A binder for this site on a DUF4279 domain-containing protein from Pseudomonadota faces a mixed chemical problem. Aromatic and aliphatic side chains lie among arginines and acidic residues, so covering the nonpolar surface risks burying charges without partners. The binder here is an antibody Fv, and residues are numbered sequentially along each chain.

Target sequence: MSCLETFATLRILSPTLAPAQIGAALGLEPTRVAALDPSSRYRPRREHHFWAWSSEGRVDSLDGLVHVRAVLDLLQGREQALAGLRQAGCALDVSCYWVSSGQGGPALDLDAMTRLAALGLEIWWDVYFEQERGYSEERPAADGAQ

Starting Fv: VH: QVQLQESGPGLVKPSETLSLTCTVSGFSNIKRSRHWVRQAPGKGLEWLGVIDPEGFDDYNTPFTSRLTISVDTSKNQFSLKLSSVTAADTAVYYCARSRNRAFAHWGQGTLVTVSS VL: EIVLTQSPDFQSVTPKEKVTITCRASQSVENFLHWYQQKPDQSPKLLIKHATKLESGIPSRFSGSGSGTDFTLTINSLEAEDAATYYCQQSPGTPYTFGQGTKLEIK

Folding the sequences together gives this model.
């Protein structure tokens, strides 16, 4: 009992490179893109093009490390392309989505940490906790059980 | 159990803006991608757009110029604004949340009629 | 835009028989194909996700198969409550699209 849902996403934000240019530089098709939109309420969207590749729905596992490895495997041999994107002003990371059922959380092993470091990629932990199922011992004041 | 409920005016005049709000309730504050889908009377389902947990939105091609989806995290709500409506926009509007890119949670739907 | 074409548009079926509905995509959607059931005046309900995976709480008489461009929803031993319209939906990326629907009626 620790993980209800997980996936990993390579995220690339660029103030200047359009999503098609990012994909061409990597030789990869994205799972999601968004063009820069100056009218957006969301500052990153106002300032950046967005390119992402996600293991969501592609990897059938509740083991977060399997999802991170899917991103790492995708990027094997693309170290110079990533470095080039970084030099062009892109911000790059791996976002790790994790929904916990209670105790515990995602972990990385030494191999994954080494591969992330070699690729120059940071991890963002996007962790959520499912509220406990069952009855609450606290009642609403309206029922008179104070 | 996550529940979604659409709210807003059921009647909108042509050329005006259709505005709907989806309220998310239940035991979860988990951010997921939030969608709007509509169904014209007697017709099939039509995906309108999405706003993801990071705030990035995307829209079906016919709606890119007149549809906006936004979020109010403090109220656990997300909204749809569709400008310059015509009778063709008469439909039942559903809000939905996706999990692993499938629509696991749907609101009950609200009929919006566009008529003078 | 990826077009999903369902077959048949309509089928009248006898209880306890096997029903097969197909969905064909205009280009590969890998396994990002999902099936929904919609009864009159109700919201759609997710039945099958990622071509083959039964959603929690859905009876085991429902199953899905296929990948790429050709997908099938199967209802083994149809029950009267299965009278509904069925939709496929694709999601390898945006925009998402739905098939036109398949209406099943019980004889």
């Amino acid at each position: 009992m620790s993980c209800l849902e997980t996936f990993a996403t390579l995220r690339i934000l660029s103030p200047t490179l359009a999503p098609a240019q990012i994909g061409a530089a990597l030789g990869l098709e994205p799972t999601r893109v968004a063009a820069l939109d100056p009218s957006s309420r969301y500052r990153p969207r106002r300032e950046h093009h967005f390119w992402a590749w996600s293991s969501e729905g592609r990897v059938d596992s509740l083991d977060g490390l399997v999802h991170v490895r899917a991103v790492l495997d995708l990027l094997q041999g693309r170290e110079q392309a990533l470095a080039g994107l970084r030099q062009a002003g892109c911000a790059l990371d791996v976002s790790c989505y994790w929904v916990s059922s209670g105790q515990g959380g995602p972990a990385l092993d030494l191999d994954a940490m080494t591969r992330l470091a070699a690729l120059g990629l940071e991890i963002w932990w996007d962790v959520y906790f499912e509220q406990e199922r069952g009855y609450s011992e606290e009642r609403p004041a309206a029922d008179g059980a104070q | 159990q996550v529940q979604l409920q659409e709210s807003g005016p059921g009647l909108v005049k042509p050329s005006e803006t259709l505005s709907l709000t989806c309220t998310v309730s239940g035991f979860s504050n988990i951010k997921r991608s939030r969608h709007w889908v509509r169904q014209a009377p007697g017709k099939g389902l039509e995906w309108l757009g999405v706003i993801d947990p990071e705030g990035f939105d995307d829209y079906n091609t016919p709606f890119t110029s007149r549809l906006t989806i936004s979020v109010d995290t403090s109220k656990n709500q997300f909204s749809l604004k569709l400008s310059s409506v015509t009778a063709a926009d008469t439909a039942v509007y559903y809000c939905a949340r996706s999990r692993n890119r499938a629509f696991a949670h749907w609101g009950q739907g609200t009929l919006v009629t566009v008529s003078s | 835009e990826i077009v999903l074409t369902q077959s048949p548009d309509f089928q009248s079926v006898t209880p306890k028989e096997k029903v097969t509905i197909t969905c064909r995509a205009s280009q590969s959607v890998e396994n990002f194909l999902h099936w929904y059931q919609q009864k009159p005046d109700q919201s759609p309900k997710l039945l099958i996700k990622h071509a083959t995976k039964l959603e929690s709480g859905i009876p085991s008489r429902f199953s899905g198969s296929g990948s790429g461009t050709d997908f099938t929803l199967t209802i083994n031993s149809l029950e009267a409550e299965d009278a509904a319209t069925y939709y496929c939906q694709q999601s390898p990326g945006t925009p998402y699209t739905f098939g036109q629907g398949t209406k099943l009626e019980i004889k």

All structures and outcomes described here are computed predictions, with no binding measurements behind them.

## Variant 1

With heavy-chain Phe56→Val and light-chain Glu30→Trp and Asn31→Leu, the Fv is predicted to bind less tightly than the starting design, which remains the running best. Phe56, in CDR-H2, sits among target Leu13, Ala34, Tyr42, Pro44, Arg45 and Phe50. In CDR-L1, Glu30 forms a salt bridge with target Arg58, and Asn31 grazes target Gly57. The variant cannot be placed reliably on the target. Valine may be too small for the pocket, but the removal of the light-chain carboxylate could also matter.

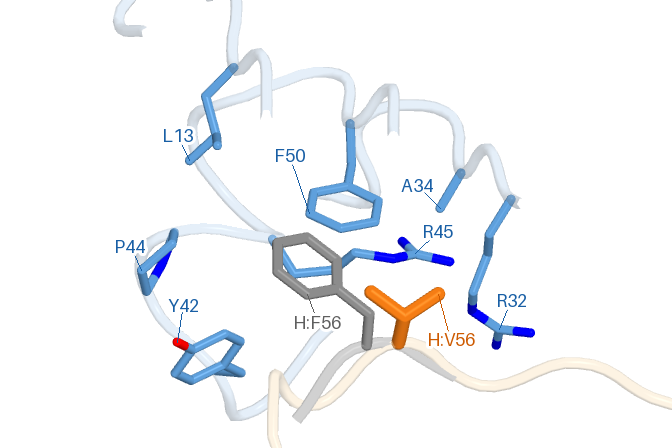
Heavy-chain Phe56→Val, with the old side chain in gray, the new one in orange, and target residues including Leu13, Tyr42 and Phe50 in blue. Only one of the repeated predictions is pictured each time, with dashes for its possible hydrogen bonds; some don't hold up in repeat predictions, and the text doesn't count them.

## Variant 2

Heavy-chain Phe56→Trp and Arg101→Leu make predicted binding stronger, and both swaps are carried forward. Trp56 keeps the pocket contacts of phenylalanine and adds a backbone hydrogen bond to target Arg32. In CDR-H3, Leu101 still rests against target Glu56, but gives up the arginine's contact with target Thr31 and its hydrogen bonds to the target backbone at Ser54 and Glu56. It also removes a positive charge from beside target Arg58. A fuller pocket, less repulsion or both could explain the gain.

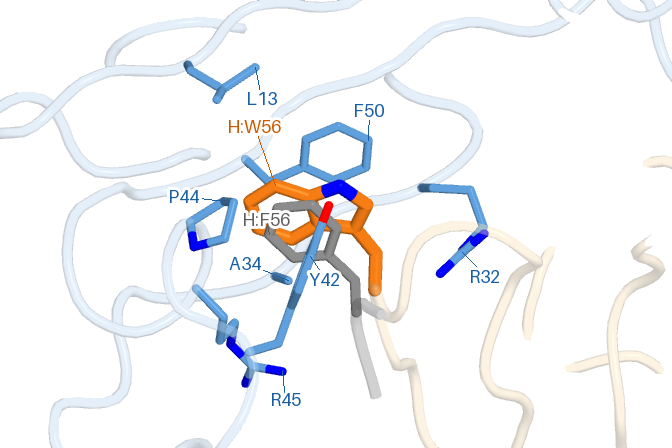
Heavy-chain Phe56→Trp among target Leu13, Arg32, Ala34, Tyr42, Pro44, Arg45 and Phe50.

## Variant 3

The heavy chain is changed by Phe27→Gln and Lys31→Tyr. What follows is a large predicted impairment of binding, and neither swap is kept. In the running best, these CDR-H1 residues have unequal roles: Phe27 only brushes target Gln131, whereas Lys31 lies against target Tyr128 and hydrogen-bonds through its backbone to target Tyr97. A bulky ring at position 31 may fit poorly beside those tyrosines, but no dependable model of the complex emerges to show this.

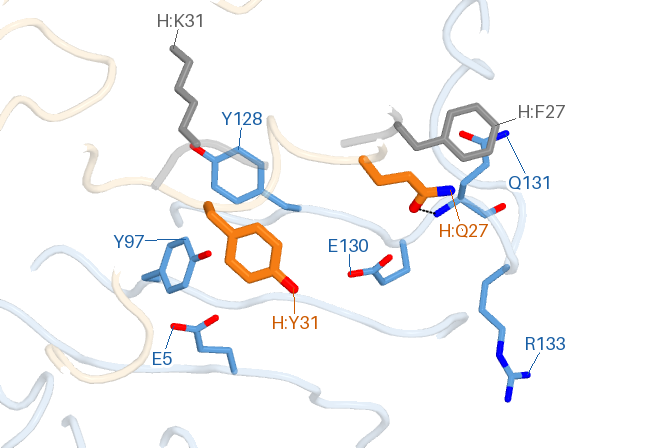
Heavy-chain Lys31→Tyr and Phe27→Gln, with target residues including Tyr97, Tyr128 and Gln131.

## Variant 4

Heavy-chain Phe27→Tyr with light-chain Glu30→Trp is predicted to be affinity-reducing, so the running best stands. Tyr27 turns a marginal contact with target Gln131 into packing and a hydrogen bond, and the backbone of heavy-chain Asn100 gains a bond to target Glu5. Light-chain Trp30 hardly reaches target Arg58, as is also true of Glu30 in the running best. These contacts do not account for the loss.

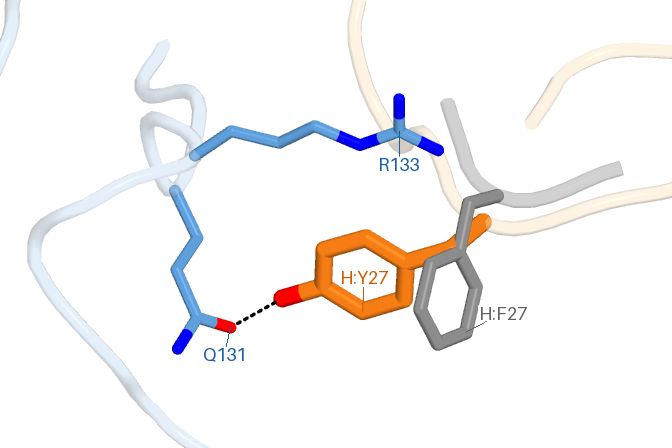
Heavy-chain Phe27→Tyr, with target Gln131 and Arg133.

## Variant 5

Engineered into the running best, heavy-chain Ile30→Val and Gly55→Leu roughly preserve modelled binding and are not retained. Val30 covers the same target residues as isoleucine, namely Val99, Tyr128 and Glu130, while Leu55 settles onto target Tyr42. The Fv shifts, and that tyrosine loses its contacts with heavy-chain Glu54 and Trp56. A backbone hydrogen bond forms from heavy-chain Asn100 to target Glu56, and another breaks between light-chain Pro92 and target Arg58. The gains and losses appear to cancel.

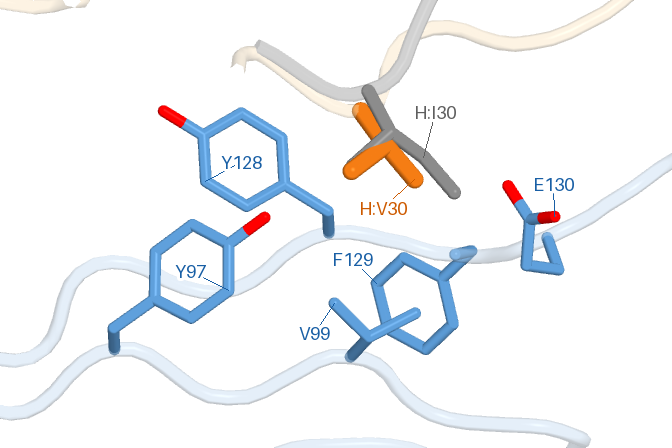
Heavy-chain Ile30→Val, with target residues including Val99, Tyr128 and Glu130.

## Variant 6

In the variant with heavy-chain Lys31→Pro and Arg32→Gly, predicted affinity increases greatly, and this becomes the running best. Pro31 lies against target Tyr97, Val99 and Tyr128, broadening the packing of the lysine but losing its backbone bond to Tyr97. Gly32 only skims the same tyrosines and forfeits the salt bridge to target Glu5.

The Fv also repositions. Heavy-chain Gly26 pairs backbone to backbone with target Gln131, and heavy-chain Phe27 and Asn29 meet target Glu130 and Tyr128, respectively. Heavy-chain Ile30 withdraws from target Val99 and Tyr128, and light-chain Pro92 loses its bond to target Arg58. Proline restricts a backbone and glycine frees it, so together they may let CDR-H1 adopt a better-fitting shape.

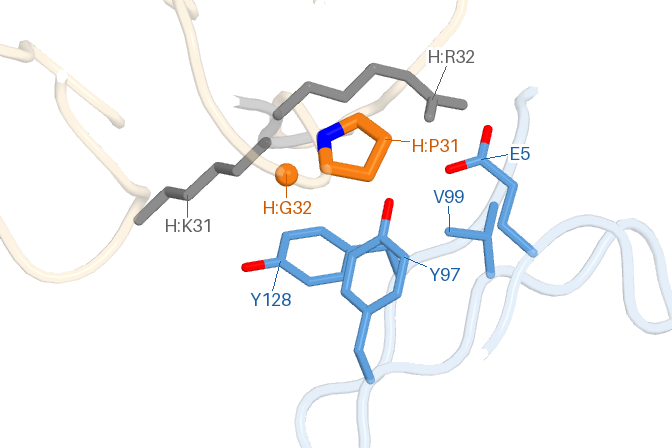
Heavy-chain Lys31→Pro and Arg32→Gly, with target Glu5, Tyr97, Val99 and Tyr128.

## Variant 7

With heavy-chain Asp57→Glu and light-chain Thr94→Gln, the Fv is expected to bind about as tightly, and the running best is unchanged. The longer Glu57 keeps a backbone hydrogen bond to target Arg45 but moves its salt bridge from that residue to target Arg41, plausibly an even trade. Gln94, in CDR-L3, just reaches target Arg32, where threonine has no consistent contact. Heavy-chain Ser28 also gains a bond to the backbone of target Phe129.

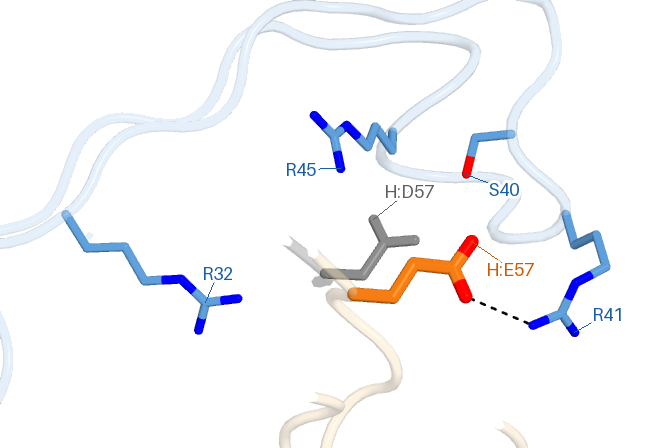
Heavy-chain Asp57→Glu, with target Arg32, Ser40, Arg41 and Arg45.

## Variant 8

Heavy-chain Pro53→His, Glu54→Asp and Asn100→Ser make little difference to computed binding, and the set is not adopted. Whereas Pro53 rests on target Tyr128, His53 reaches target Phe7 and Tyr97, hydrogen-bonds to target Asp126 and bonds to Tyr128 through its backbone. The shorter Asp54 holds the salt bridge with target Arg11 but loses a backbone bond to target Tyr42. Ser100 keeps its backbone bond to target Glu56 but no longer covers target Gly57. These losses may offset the wider reach of histidine.

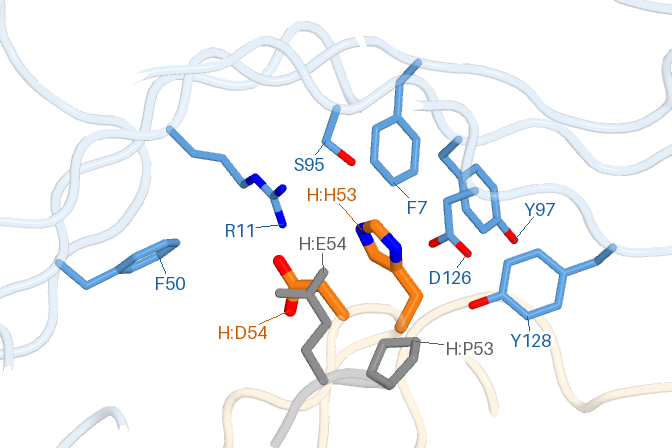
Heavy-chain Glu54→Asp and Pro53→His, with target residues including Phe7, Arg11, Tyr97 and Asp126.

## Variant 9

The Fv is changed by heavy-chain Ile30→Leu and Asn100→Ser and light-chain Thr94→Gln. The predicted result is essentially no net effect, and the running best stays. Heavy-chain residue 30 remains at the fringe of target Tyr128, and light-chain residue 94 still finds no stable partner. Ser100 loses the backbone bond to target Glu56 and the packing against target Gly57, while heavy-chain Gly26 gains a bond to target Gln131. The swapped side chains seem to contribute little in this pose.

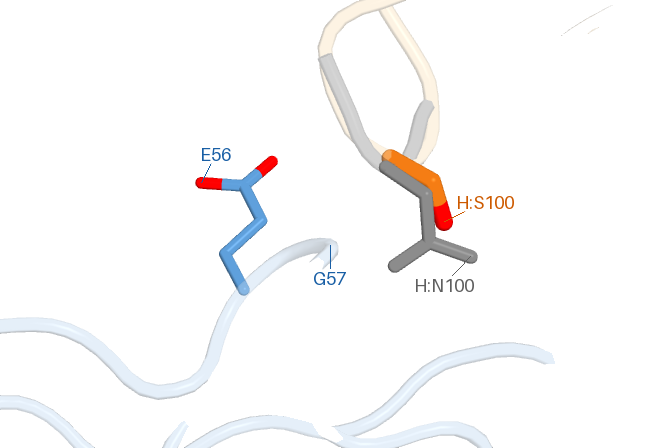
Heavy-chain Asn100→Ser, with target Glu56 and Gly57.

## Variant 10

The heavy-chain combination of Pro53→His, Arg99→Val and Asn100→Ser is predicted to be affinity-enhancing, and all three swaps enter the running best. His53 extends the proline's contact with target Tyr128 to target Phe7 and Tyr97, and adds a backbone bond to Tyr128. Val99 lies against target Glu5, as the arginine does, and Ser100 draws back from target Glu56 and Gly57. Heavy-chain Glu54 gains packing against target Arg11 and a hydrogen bond to target Ser95.

Variant 8 shares His53 and Ser100 without a predicted gain. The benefit therefore seems to depend on adding Val99, keeping Glu54 or both.

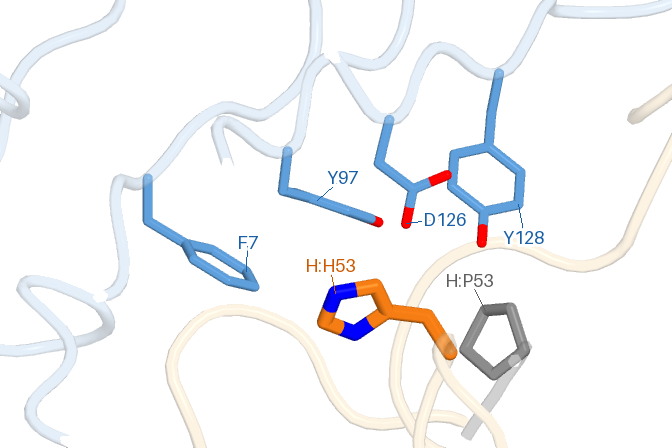
Heavy-chain Pro53→His, with target Phe7, Tyr97, Asp126 and Tyr128.

## Variant 11

Introduced into the running best, heavy-chain His53→Ile and Asp57→Trp greatly loosen predicted binding and are discarded. Ile53 still meets target Phe7 and Tyr97 but loses both packing and hydrogen bonding with target Tyr128. Trp57 spreads over target Ser40, Tyr42 and Arg45 at the cost of the salt bridge to Arg45. The backbone bonds from heavy-chain positions 56 and 57 to target Arg32 also disappear. Added nonpolar surface is probably a poor substitute for these polar interactions.

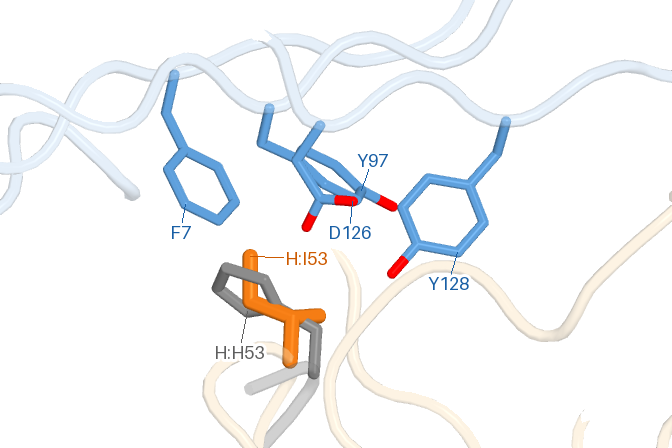
Heavy-chain His53→Ile, with target Phe7, Tyr97, Asp126 and Tyr128.

## Variant 12

For the variant carrying heavy-chain Asn29→Gly, Ile30→Leu and Glu54→Asp, computed affinity is about maintained, and the swaps are not kept. Gly29 loses contact with target Tyr128, which Leu30, like isoleucine, only grazes, and heavy-chain Phe27 leaves target Glu130. Asp54 retains the salt bridge to target Arg11 and the backbone bond to target Tyr42, but not the packing on Arg11 or the bond to target Ser95. New hydrogen bonds from heavy-chain His53 to target Asp126 and from heavy-chain Arg97 to target Tyr97 may compensate.

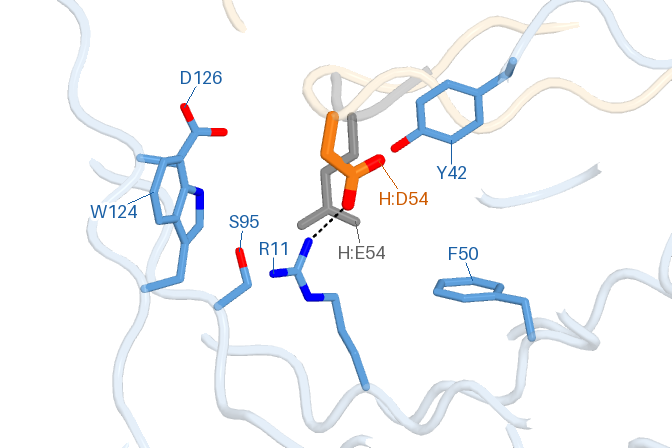
Heavy-chain Glu54→Asp, with target residues including Arg11, Tyr42, Ser95 and Asp126.

## Variant 13

With heavy-chain Gly26→Thr and Val99→Asn, the Fv is predicted to bind less tightly, and the running best is retained. Thr26 preserves the backbone pairing with target Gln131 and adds contact with target Glu130, but the nearby pairing of heavy-chain Ser28 with target Phe129 breaks. Asn99 sits against target Glu5 as valine does, and heavy-chain Ser100 gains a backbone bond to target Glu56. Disturbance of the CDR-H1 backbone is a plausible cause, although an effect of Asn99 cannot be excluded.

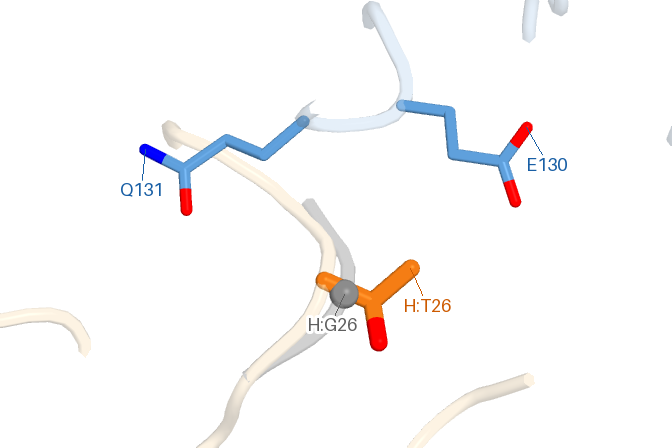
Heavy-chain Gly26→Thr, with target Glu130 and Gln131.

## Variant 14

Heavy-chain Phe27→Pro and Gly55→Ala with light-chain Phe32→Tyr make predicted binding much weaker, and none is carried forward. Pro27 gives up the packing against target Val99 and Glu130 and only brushes target Gln131. Around it, heavy-chain Gly26 and Ser28 lose their backbone pairing with the target, and heavy-chain Asn29 leaves target Tyr128. Ala55, like glycine, scarcely meets target Tyr42.

Light-chain Tyr32 keeps its contacts with target Gly57 and Arg58 and adds a bond to the backbone of the latter. Heavy-chain Ile30, His53 and Leu101 gain contacts as well. Distortion of CDR-H1 by proline may outweigh these gains, though the swap is not tested alone.

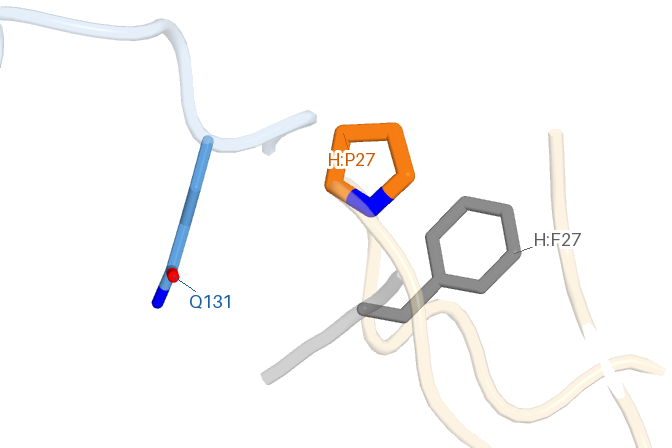
Heavy-chain Phe27→Pro near target Gln131, with the old binder superimposed on the new pose.

## The resulting design and what the site favors

The best design overall is variant 10, which is predicted to bind far more strongly than the starting Fv. It carries heavy-chain Lys31→Pro, Arg32→Gly, Pro53→His, Phe56→Trp, Arg99→Val, Asn100→Ser and Arg101→Leu, with the light chain unchanged.

Final Fv: VH: QVQLQESGPGLVKPSETLSLTCTVSGFSNIPGSRHWVRQAPGKGLEWLGVIDHEGWDDYNTPFTSRLTISVDTSKNQFSLKLSSVTAADTAVYYCARSVSLAFAHWGQGTLVTVSS VL: EIVLTQSPDFQSVTPKEKVTITCRASQSVENFLHWYQQKPDQSPKLLIKHATKLESGIPSRFSGSGSGTDFTLTINSLEAEDAATYYCQQSPGTPYTFGQGTKLEIK

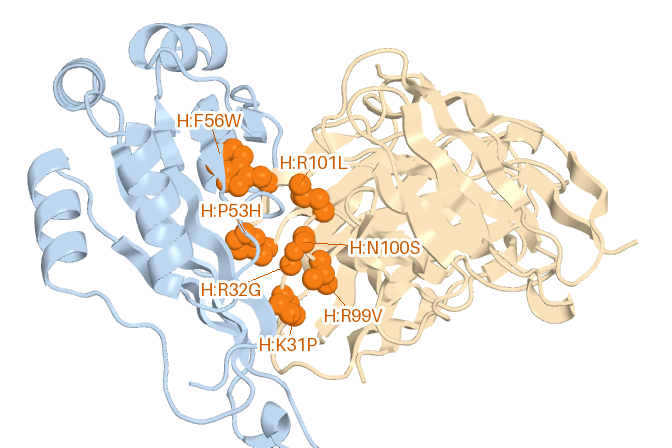
The whole final complex, with the target in pale blue, the Fv in pale orange and side chains that differ from the start as orange spheres.

The predictions favor an interface carried mainly by the heavy chain. In CDR-H2, they favor a large aromatic residue at position 56 for the pocket around target Leu13, Tyr42 and Phe50, and histidine at 53 against target Phe7, Tyr97 and Tyr128. Acidic side chains at heavy-chain 52, 54 and 57 pair with target Arg32, Arg11 and Arg45, respectively, and either acid appears tolerable at 54 and 57. In CDR-H1, shape seems to matter most: Pro31 and Gly32 sit by the target's tyrosines, Phe27 covers target Val99 and Glu130, and the backbones of Gly26 and Ser28 pair with target Gln131 and Phe129.

At heavy-chain 99 to 101, the favored design has modest, uncharged side chains, although each arrives alongside other swaps, and heavy-chain Arg97 supplies the salt bridge to target Glu5. Light-chain Glu30 and Lys53 pair with target Arg58 and Asp60, while light-chain Phe32 covers target Gly57 and Arg58.

The predictions disfavor combinations that shrink heavy-chain 56, replace heavy-chain His53 and Asp57 with hydrophobic residues, disrupt the CDR-H1 backbone pairing, replace heavy-chain Phe27 or put tryptophan at light-chain 30. An added contact or hydrogen bond does not reliably improve predicted binding, so each swap is best judged together with what its neighbors lose.